# Nanobody substitutions against a cyanobacterial toxin

The target is a toxin from Cyanobacteriota.

Target sequence: MSQFRISSQAAGDIENIWKYVAQNNSKAADKMFDTLRTTFPKLAKFPQMGKERPELASSLRSFPVKSYLIFYRAIDQGIEIVRILHGSQDIEGIFHDLENTEDE

Starting nanobody, numbered sequentially along the chain: QVQLVESGGGLVQPGGSLRLSCAASGFTFSDYLMIWVRQAPGKGPEWIAYILSGGALLRDDSTKGRFTISRDNAKNTLYLQMTSLKPEDTALYYCARAQPGKRDFGYRGPGTQVTVSS

Predicted structure:
């Protein structure tokens, strides 16, 4: 069974992306959200679509959507969306901090 | 202080329907993405559906469209409409709010039990 799960951090990323794009064009923000929303089930069905990113985290993959990267990993029944980051962000720094934080 | 309190659970026969509510206080509800999660005995948490602050939906297809998340920002309330209930839907259902800087949704309520049985 191929499902997707959104982490708390990725949920925040989605909110921030929508708000950022909507500042100048709410229709563009809705379109970006729809693109992300329809991409998640595709990645769940075909987890190998994304590029392996072992240099960032174990089992991590990335998939580009416009200027953003969807970071995800396989789980027992699908994938977990870990982060959604703009390509200009300090991706290595962000994943270094994430690796030092354990969820409760 | 952040509080989330679920209600509306109970015993229902297969094929039945329930509407769960999650009353929120202690934060600006309309600013946050919210989720419904369920946990059956002996299983890990299962994320059912996500709803953005503005009402847009992200949901997993595991429930095959039988469950609908919604929110009323004026009432600070999150809802889960469940239909065509099956015994495998038996679980503790709780709502949760995103926690910045963490992987898990750390702010959640105590949950409301849904039991689907003949």
């Amino acid at each position: 069974m191929s499902q997707f799960r959104i982490s708390s951090q990725a949920a925040g990323d989605i909110e921030n992306i929508w708000k950022y794009v909507a500042q100048n064009n709410s229709k563009a923000a809705d379109k970006m959200f729809d693109t992300l929303r329809t991409t998640f089930p595709k990645l769940a069905k075909f987890p190998q679509m994304g590029k392996e990113r072992p240099e960032l985290a174990s089992s991590l993959r990335s998939f580009p959507v416009k200027s953003y990267l969807i970071f995800y990993r396989a789980i027992d029944q699908g994938i977990e969306i870990v982060r959604i980051l703009h390509g200009s962000q300090d991706i290595e720094g962000i994943f270094h901090d994430l690796e030092n934080t354990e969820d409760e | 202080q952040v509080q989330l309190v679920e209600s509306g659970g109970g015993l229902v026969q297969p094929g039945g329907s329930l509407r769960l509510s999650c009353a929120a206080s202690g934060f600006t509800f309309s600013d946050y993405l919210m989720i419904w999660v369920r946990q059956a005995p002996g299983k890990g948490p299962e994320w059912i559906a996500y709803i953005l602050s503005g009402g847009a939906l992200l949901r997993d297809d595991s429930t095959k469209g039988r469950f609908t998340i919604s929110r009323d920002n004026a009432k600070n309330t999150l809802y889960l409409q469940m239909t065509s209930l099956k015994p495998e839907d038996t679980a503790l259902y709780y709502c949760a709010r995103a926690q910045p800087g963490k992987r898990d949704f750390g702010y959640r309520g105590p949950g409301t039990q849904v039991t689907v049985s003949s």

All structures are predicted, and each outcome comes from comparing computed interfaces rather than from measurement.

## 1. Y50V, K102L, R103S

Y50V in CDR2, with K102L and R103S in CDR3, is computed to be highly unfavorable relative to the starting design, which remains the parent (the best design so far). In the parent, Y50 rests against target I6 and hydrogen-bonds to its backbone. K102 and R103 pair their backbones with target Q9 and S8, and R103 forms a salt bridge with target E80. Valine lacks the hydroxyl and serine the charge, but the variant cannot be placed reliably and the three effects cannot be separated.

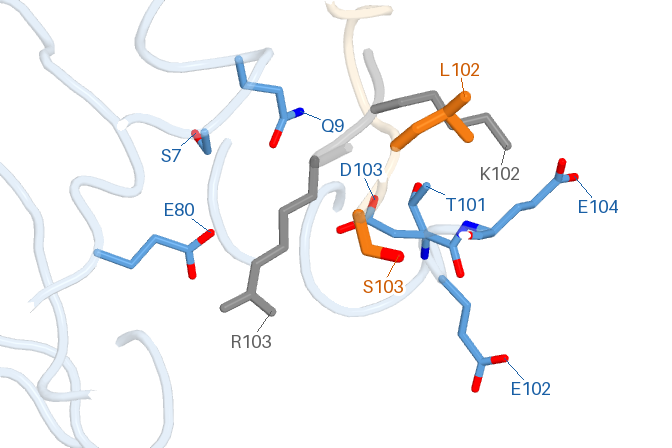
R103S and K102L overlaid on the parent's pose, with old side chains gray, new ones orange and target residues, including S7, Q9 and E80, blue. These views use one predicted model apiece and draw its polar contacts as dashes; a bond that most other predictions lack is treated as absent in the text.

## 2. L33N

L33N in CDR1 is predicted to destabilize the complex severely. The parent's leucine lies against A11 and E15 on a target helix, whereas the asparagine variant has no dependable pose. A polar amide probably makes a poor partner for the methyl group of A11.

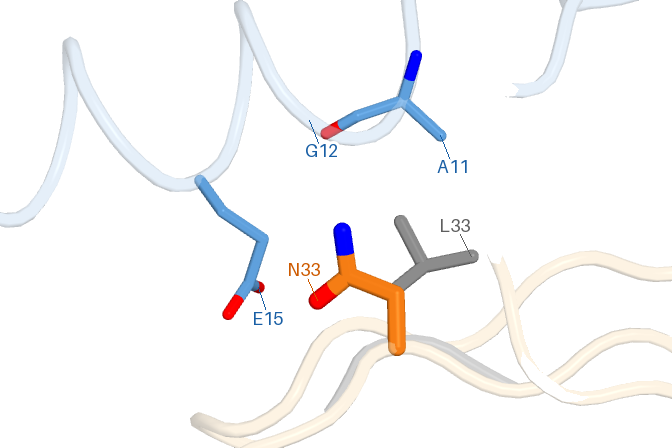
L33N overlaid on the parent's pose, beside target A11, G12 and E15.

## 3. S53N, R59V

The CDR2 pair S53N and R59V is inferior to the parent by the score. Binder S53 hydrogen-bonds to target E15 through both backbone and side chain, while R59 only grazes target F4. Disturbing the serine's bonds is a plausible cause, though the variant's placement is uncertain and neither substitution is tested alone.

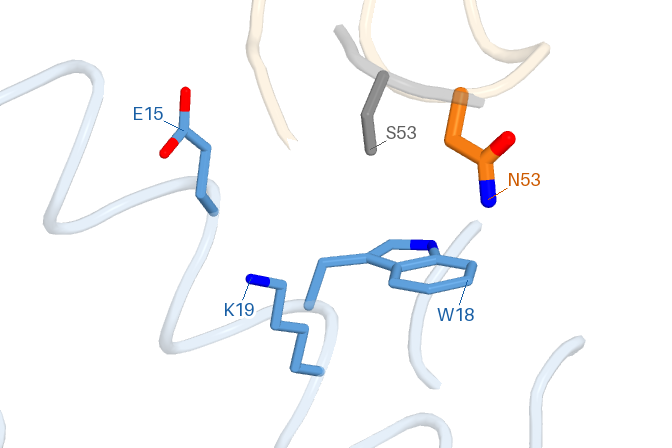
S53N with target E15, W18 and K19.

## 4. Y50P

On its own, Y50P is computed to be unfavorable. No clear binding mode emerges. Proline cannot reproduce the tyrosine's hydrogen bond to the backbone of target I6, offers less packing surface and may distort the binder's strand.

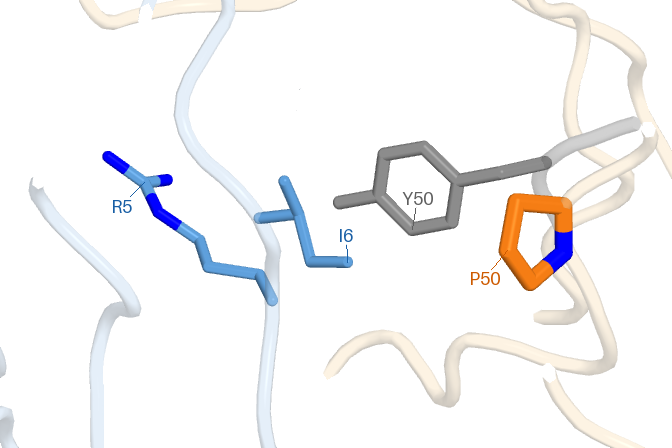
Y50P with target R5 and I6.

## 5. L52D, S53A

Combining L52D and S53A in CDR2 is predicted to destabilize the complex greatly. The parent's L52 sits against target E15 and F33. Aspartate would bring a negative charge next to E15, while alanine removes the hydroxyl that bonds to it. Either could explain why the variant has no convincing pose.

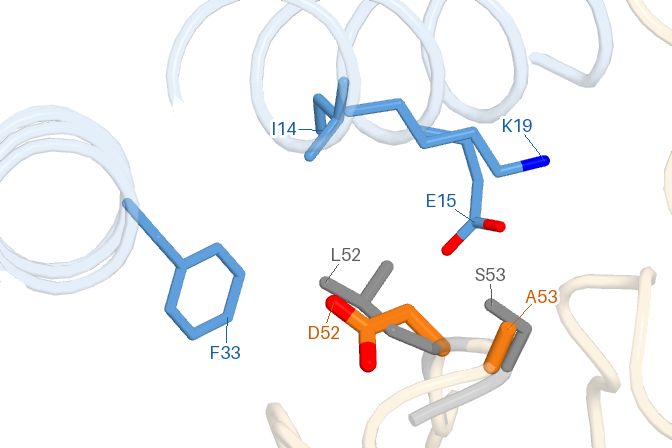
L52D and S53A overlaid on the parent's pose, near target I14, E15, K19 and F33.

## 6. L33T, G54T, L57V

The variant with L33T, G54T and L57V is far superior by the score and becomes the parent. In CDR1, T33 keeps the contact with target A11 and adds a hydrogen bond to E15, as suits a side chain with both a methyl and a hydroxyl. In CDR2, T54 packs against target W18, where glycine had no steady contact, and position 57 stays peripheral.

Elsewhere, binder L58 gains contact with target I6, and binder F105 loses its packing against A11. The threonines look like the main contributors, but no substitution is isolated.

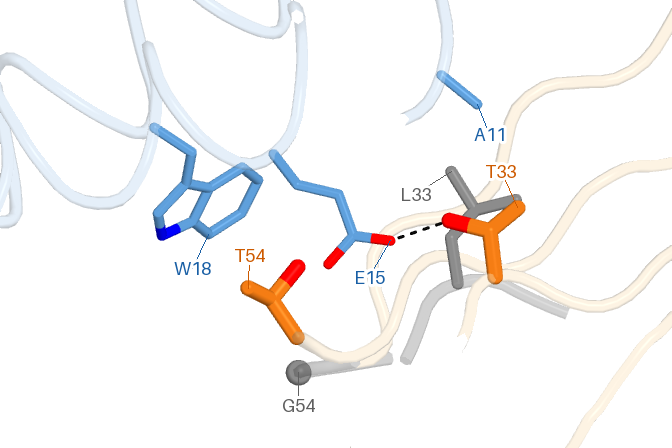
L33T and G54T with target A11, E15 and W18.

## 7. S53Y, R103E

S53Y with R103E is computed to be strongly unfavorable. Tyrosine puts a large ring where serine bonds to target E15. Binder R103 lies near the like charges of target R5 and R73, which glutamate might suit, but the reversal would turn the salt bridge with target E80 into a repulsion. Without a trustworthy pose, both explanations are tentative.

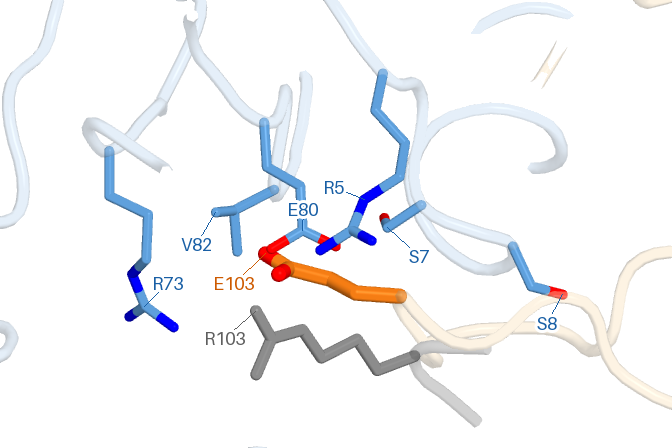
R103E overlaid on the parent's pose, among target residues including R5, S8, R73 and E80.

## 8. S53H

By the score, S53H is far inferior to the parent. The variant's position on the target is unresolved. This single substitution suggests that the site beside target E15 needs serine's small size and hydrogen-bond geometry, consistent with the earlier variants carrying asparagine, alanine or tyrosine.

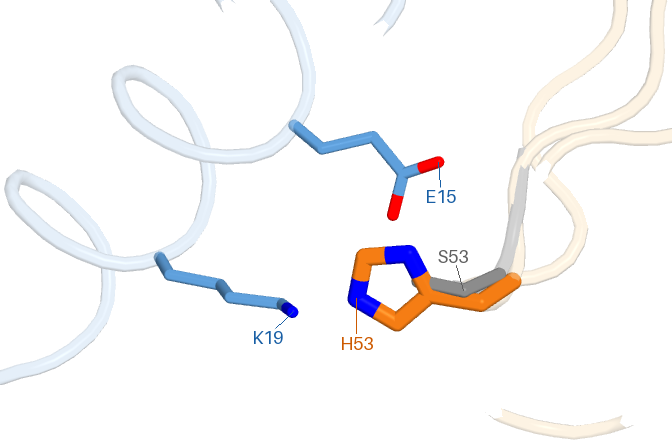
S53H overlaid on the parent's pose, beside target E15 and K19.

## 9. V57W

V57W in CDR2 is predicted to destabilize the complex markedly. The parent's valine only brushes target F33 and R37, and the variant cannot be placed with confidence, so the contacts do not explain the loss. The bulky indole may disturb the shape of CDR2.

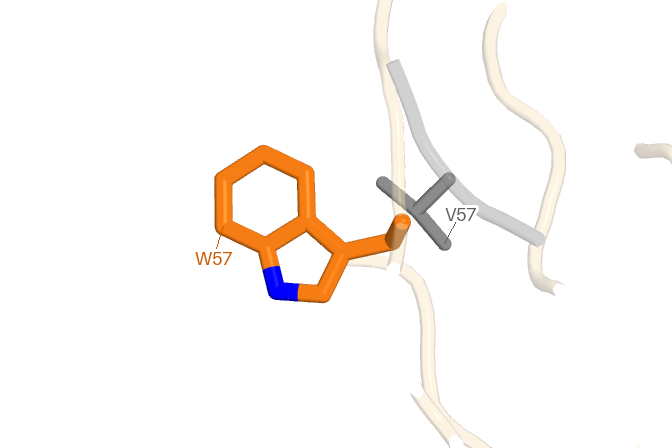
V57W, with no target residue close enough to be drawn.

## 10. A56S, V57I

Together, A56S and V57I are computed to be favorable, and both are carried forward. Binder A56 contacts target W18 and F33, while S56 retains only F33. I57, like valine, makes marginal contact with target F33 and R37. These contacts offer no clear reason for the gain.

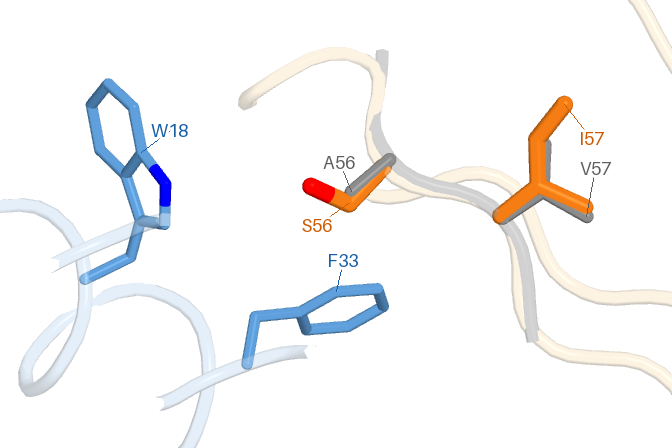
A56S and V57I with target W18 and F33.

## 11. G101N

G101N in CDR3 is computed to be roughly neutral, so the parent keeps glycine. Both residues skim target Q9, and asparagine adds only a glancing contact with target T101, suggesting that this position lies at the edge of the interface.

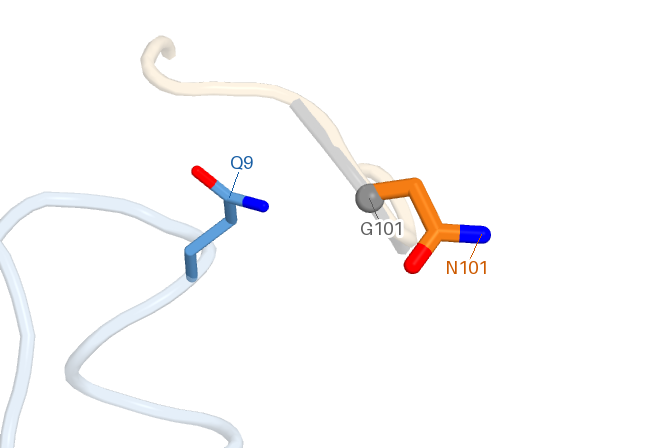
G101N with target Q9.

## 12. S56K

S56K is predicted to stabilize the complex and joins the parent. Where serine meets only target F33, lysine lies against both W18 and F33 and forms a salt bridge with target D30. Its methylene chain probably covers the aromatic surface while carrying the charged amine out to the carboxylate.

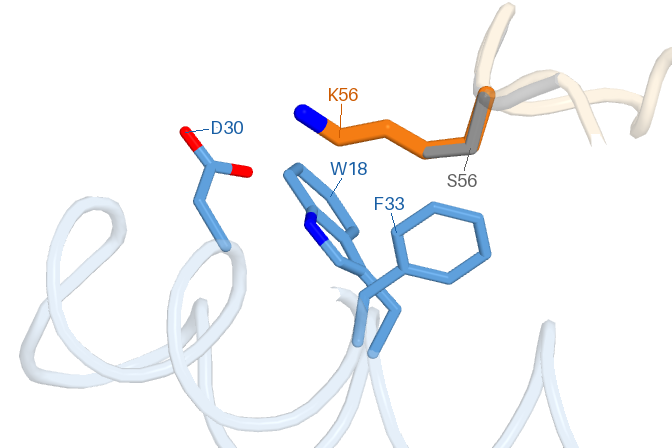
S56K with target W18, D30 and F33.

## 13. L52R

The L52R variant is far inferior by the score. In this parent, L52 nestles against target I14 and E15. Arginine could in principle pair with E15, yet it yields no reliable pose. Along with the aspartate variant in trial 5, this suggests that the site prefers a nonpolar side chain to either charge.

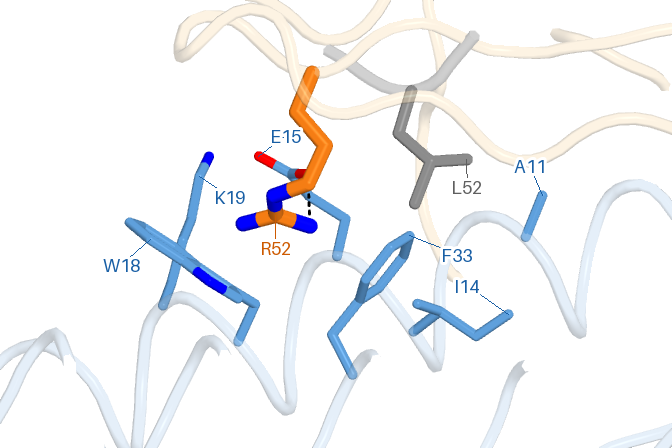
L52R with target A11, I14, E15, W18, K19 and F33.

## 14. T33L, T54K, D104G

As a set, T33L, T54K and D104G are computed to be very unfavorable. L33 keeps target A11 but gives up the hydrogen bond to E15, and K54 still lies against target W18. In CDR3, G104 removes a like charge near target E80, but neighboring R103 loses its salt bridge to that residue.

New contacts appear, including backbone hydrogen bonds from binder G104 and K102 to target S8. The lost interactions with the two glutamates may outweigh them.

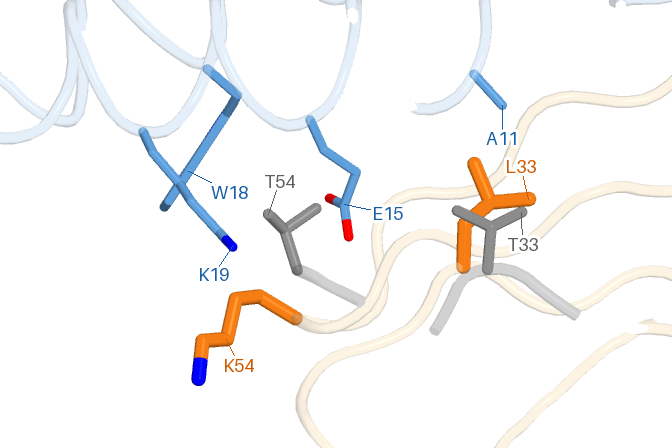
T33L and T54K with target A11, E15, W18 and K19.

## 15. A98T

A98T in CDR3 is predicted to destabilize the complex. Alanine has only faint contact with target S8, and threonine adds an equally faint one with A11. Binder R103, however, loses its salt bridge with target E80, along with its proximity to target R5. The branched side chain may therefore act indirectly, by shifting the loop.

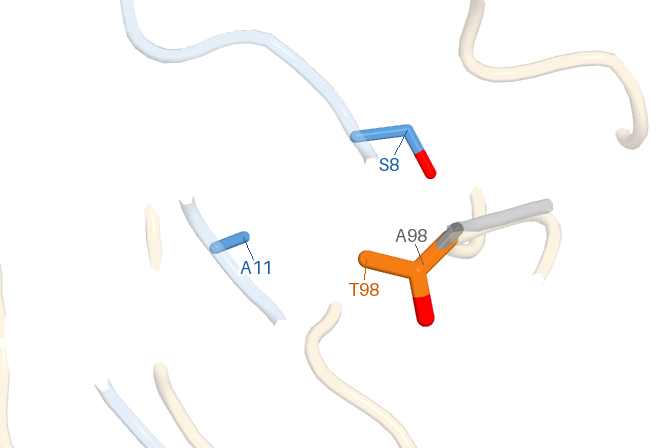
A98T with target S8 and A11.

## 16. T33L, I57L, D104K

With T33L, I57L and D104K, the design is far inferior to the parent by the score. L33 touches target A11 and E15 without the hydrogen bond, and L57 stays peripheral. K104 removes the like charge near target E80 but only grazes S8. Added packing of binder L52 against target F33, and of K56 against target D30, evidently does not compensate. The missing bond to E15, shared with trial 14, is a likely contributor, although T33L is never tested alone.

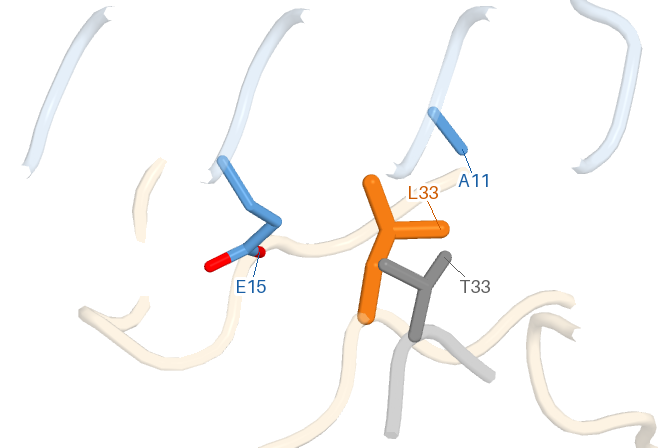
T33L with target A11 and E15.

## What the target wants from a binder

The best design overall comes from trial 12. It carries L33T, G54T, A56K and L57I, is far superior to the start by the score, and has a confidently predicted interface.

Final nanobody: QVQLVESGGGLVQPGGSLRLSCAASGFTFSDYTMIWVRQAPGKGPEWIAYILSTGKILRDDSTKGRFTISRDNAKNTLYLQMTSLKPEDTALYYCARAQPGKRDFGYRGPGTQVTVSS

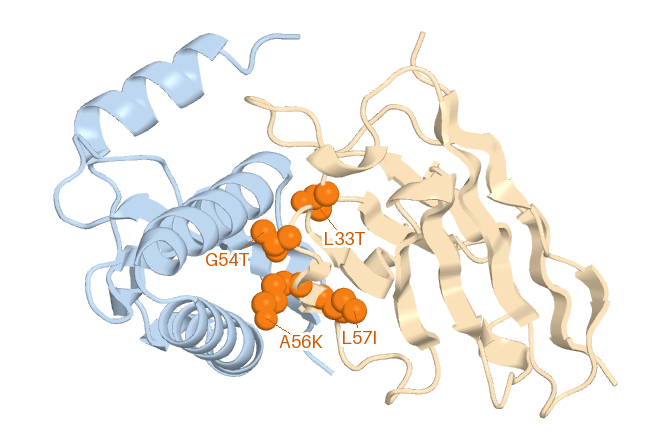
The whole final complex, with the target pale blue, the binder pale orange and side chains that differ from the start as orange spheres.

The predictions favor small hydroxyl side chains around target E15, supplied by binder T33 and S53. The target's helical face suits nonpolar surface: binder L52 against I14, T54 against W18, and L58 against F33, R37 and F40. At binder position 56, lysine combines packing against target W18 and F33 with a salt bridge to D30.

The favored designs also retain binder Y50 at target I6, CDR3 backbone hydrogen bonds to target S8 and Q9, and the salt bridge from R103 to target E80. Binder W47, D60 and F105 add packing but are untested.

The predictions argue against replacing binder S53 or Y50, and against a charge at 52, asparagine at 33, tryptophan at 57 or threonine at 98. The last two show that even positions with little direct contact can weaken the modelled complex.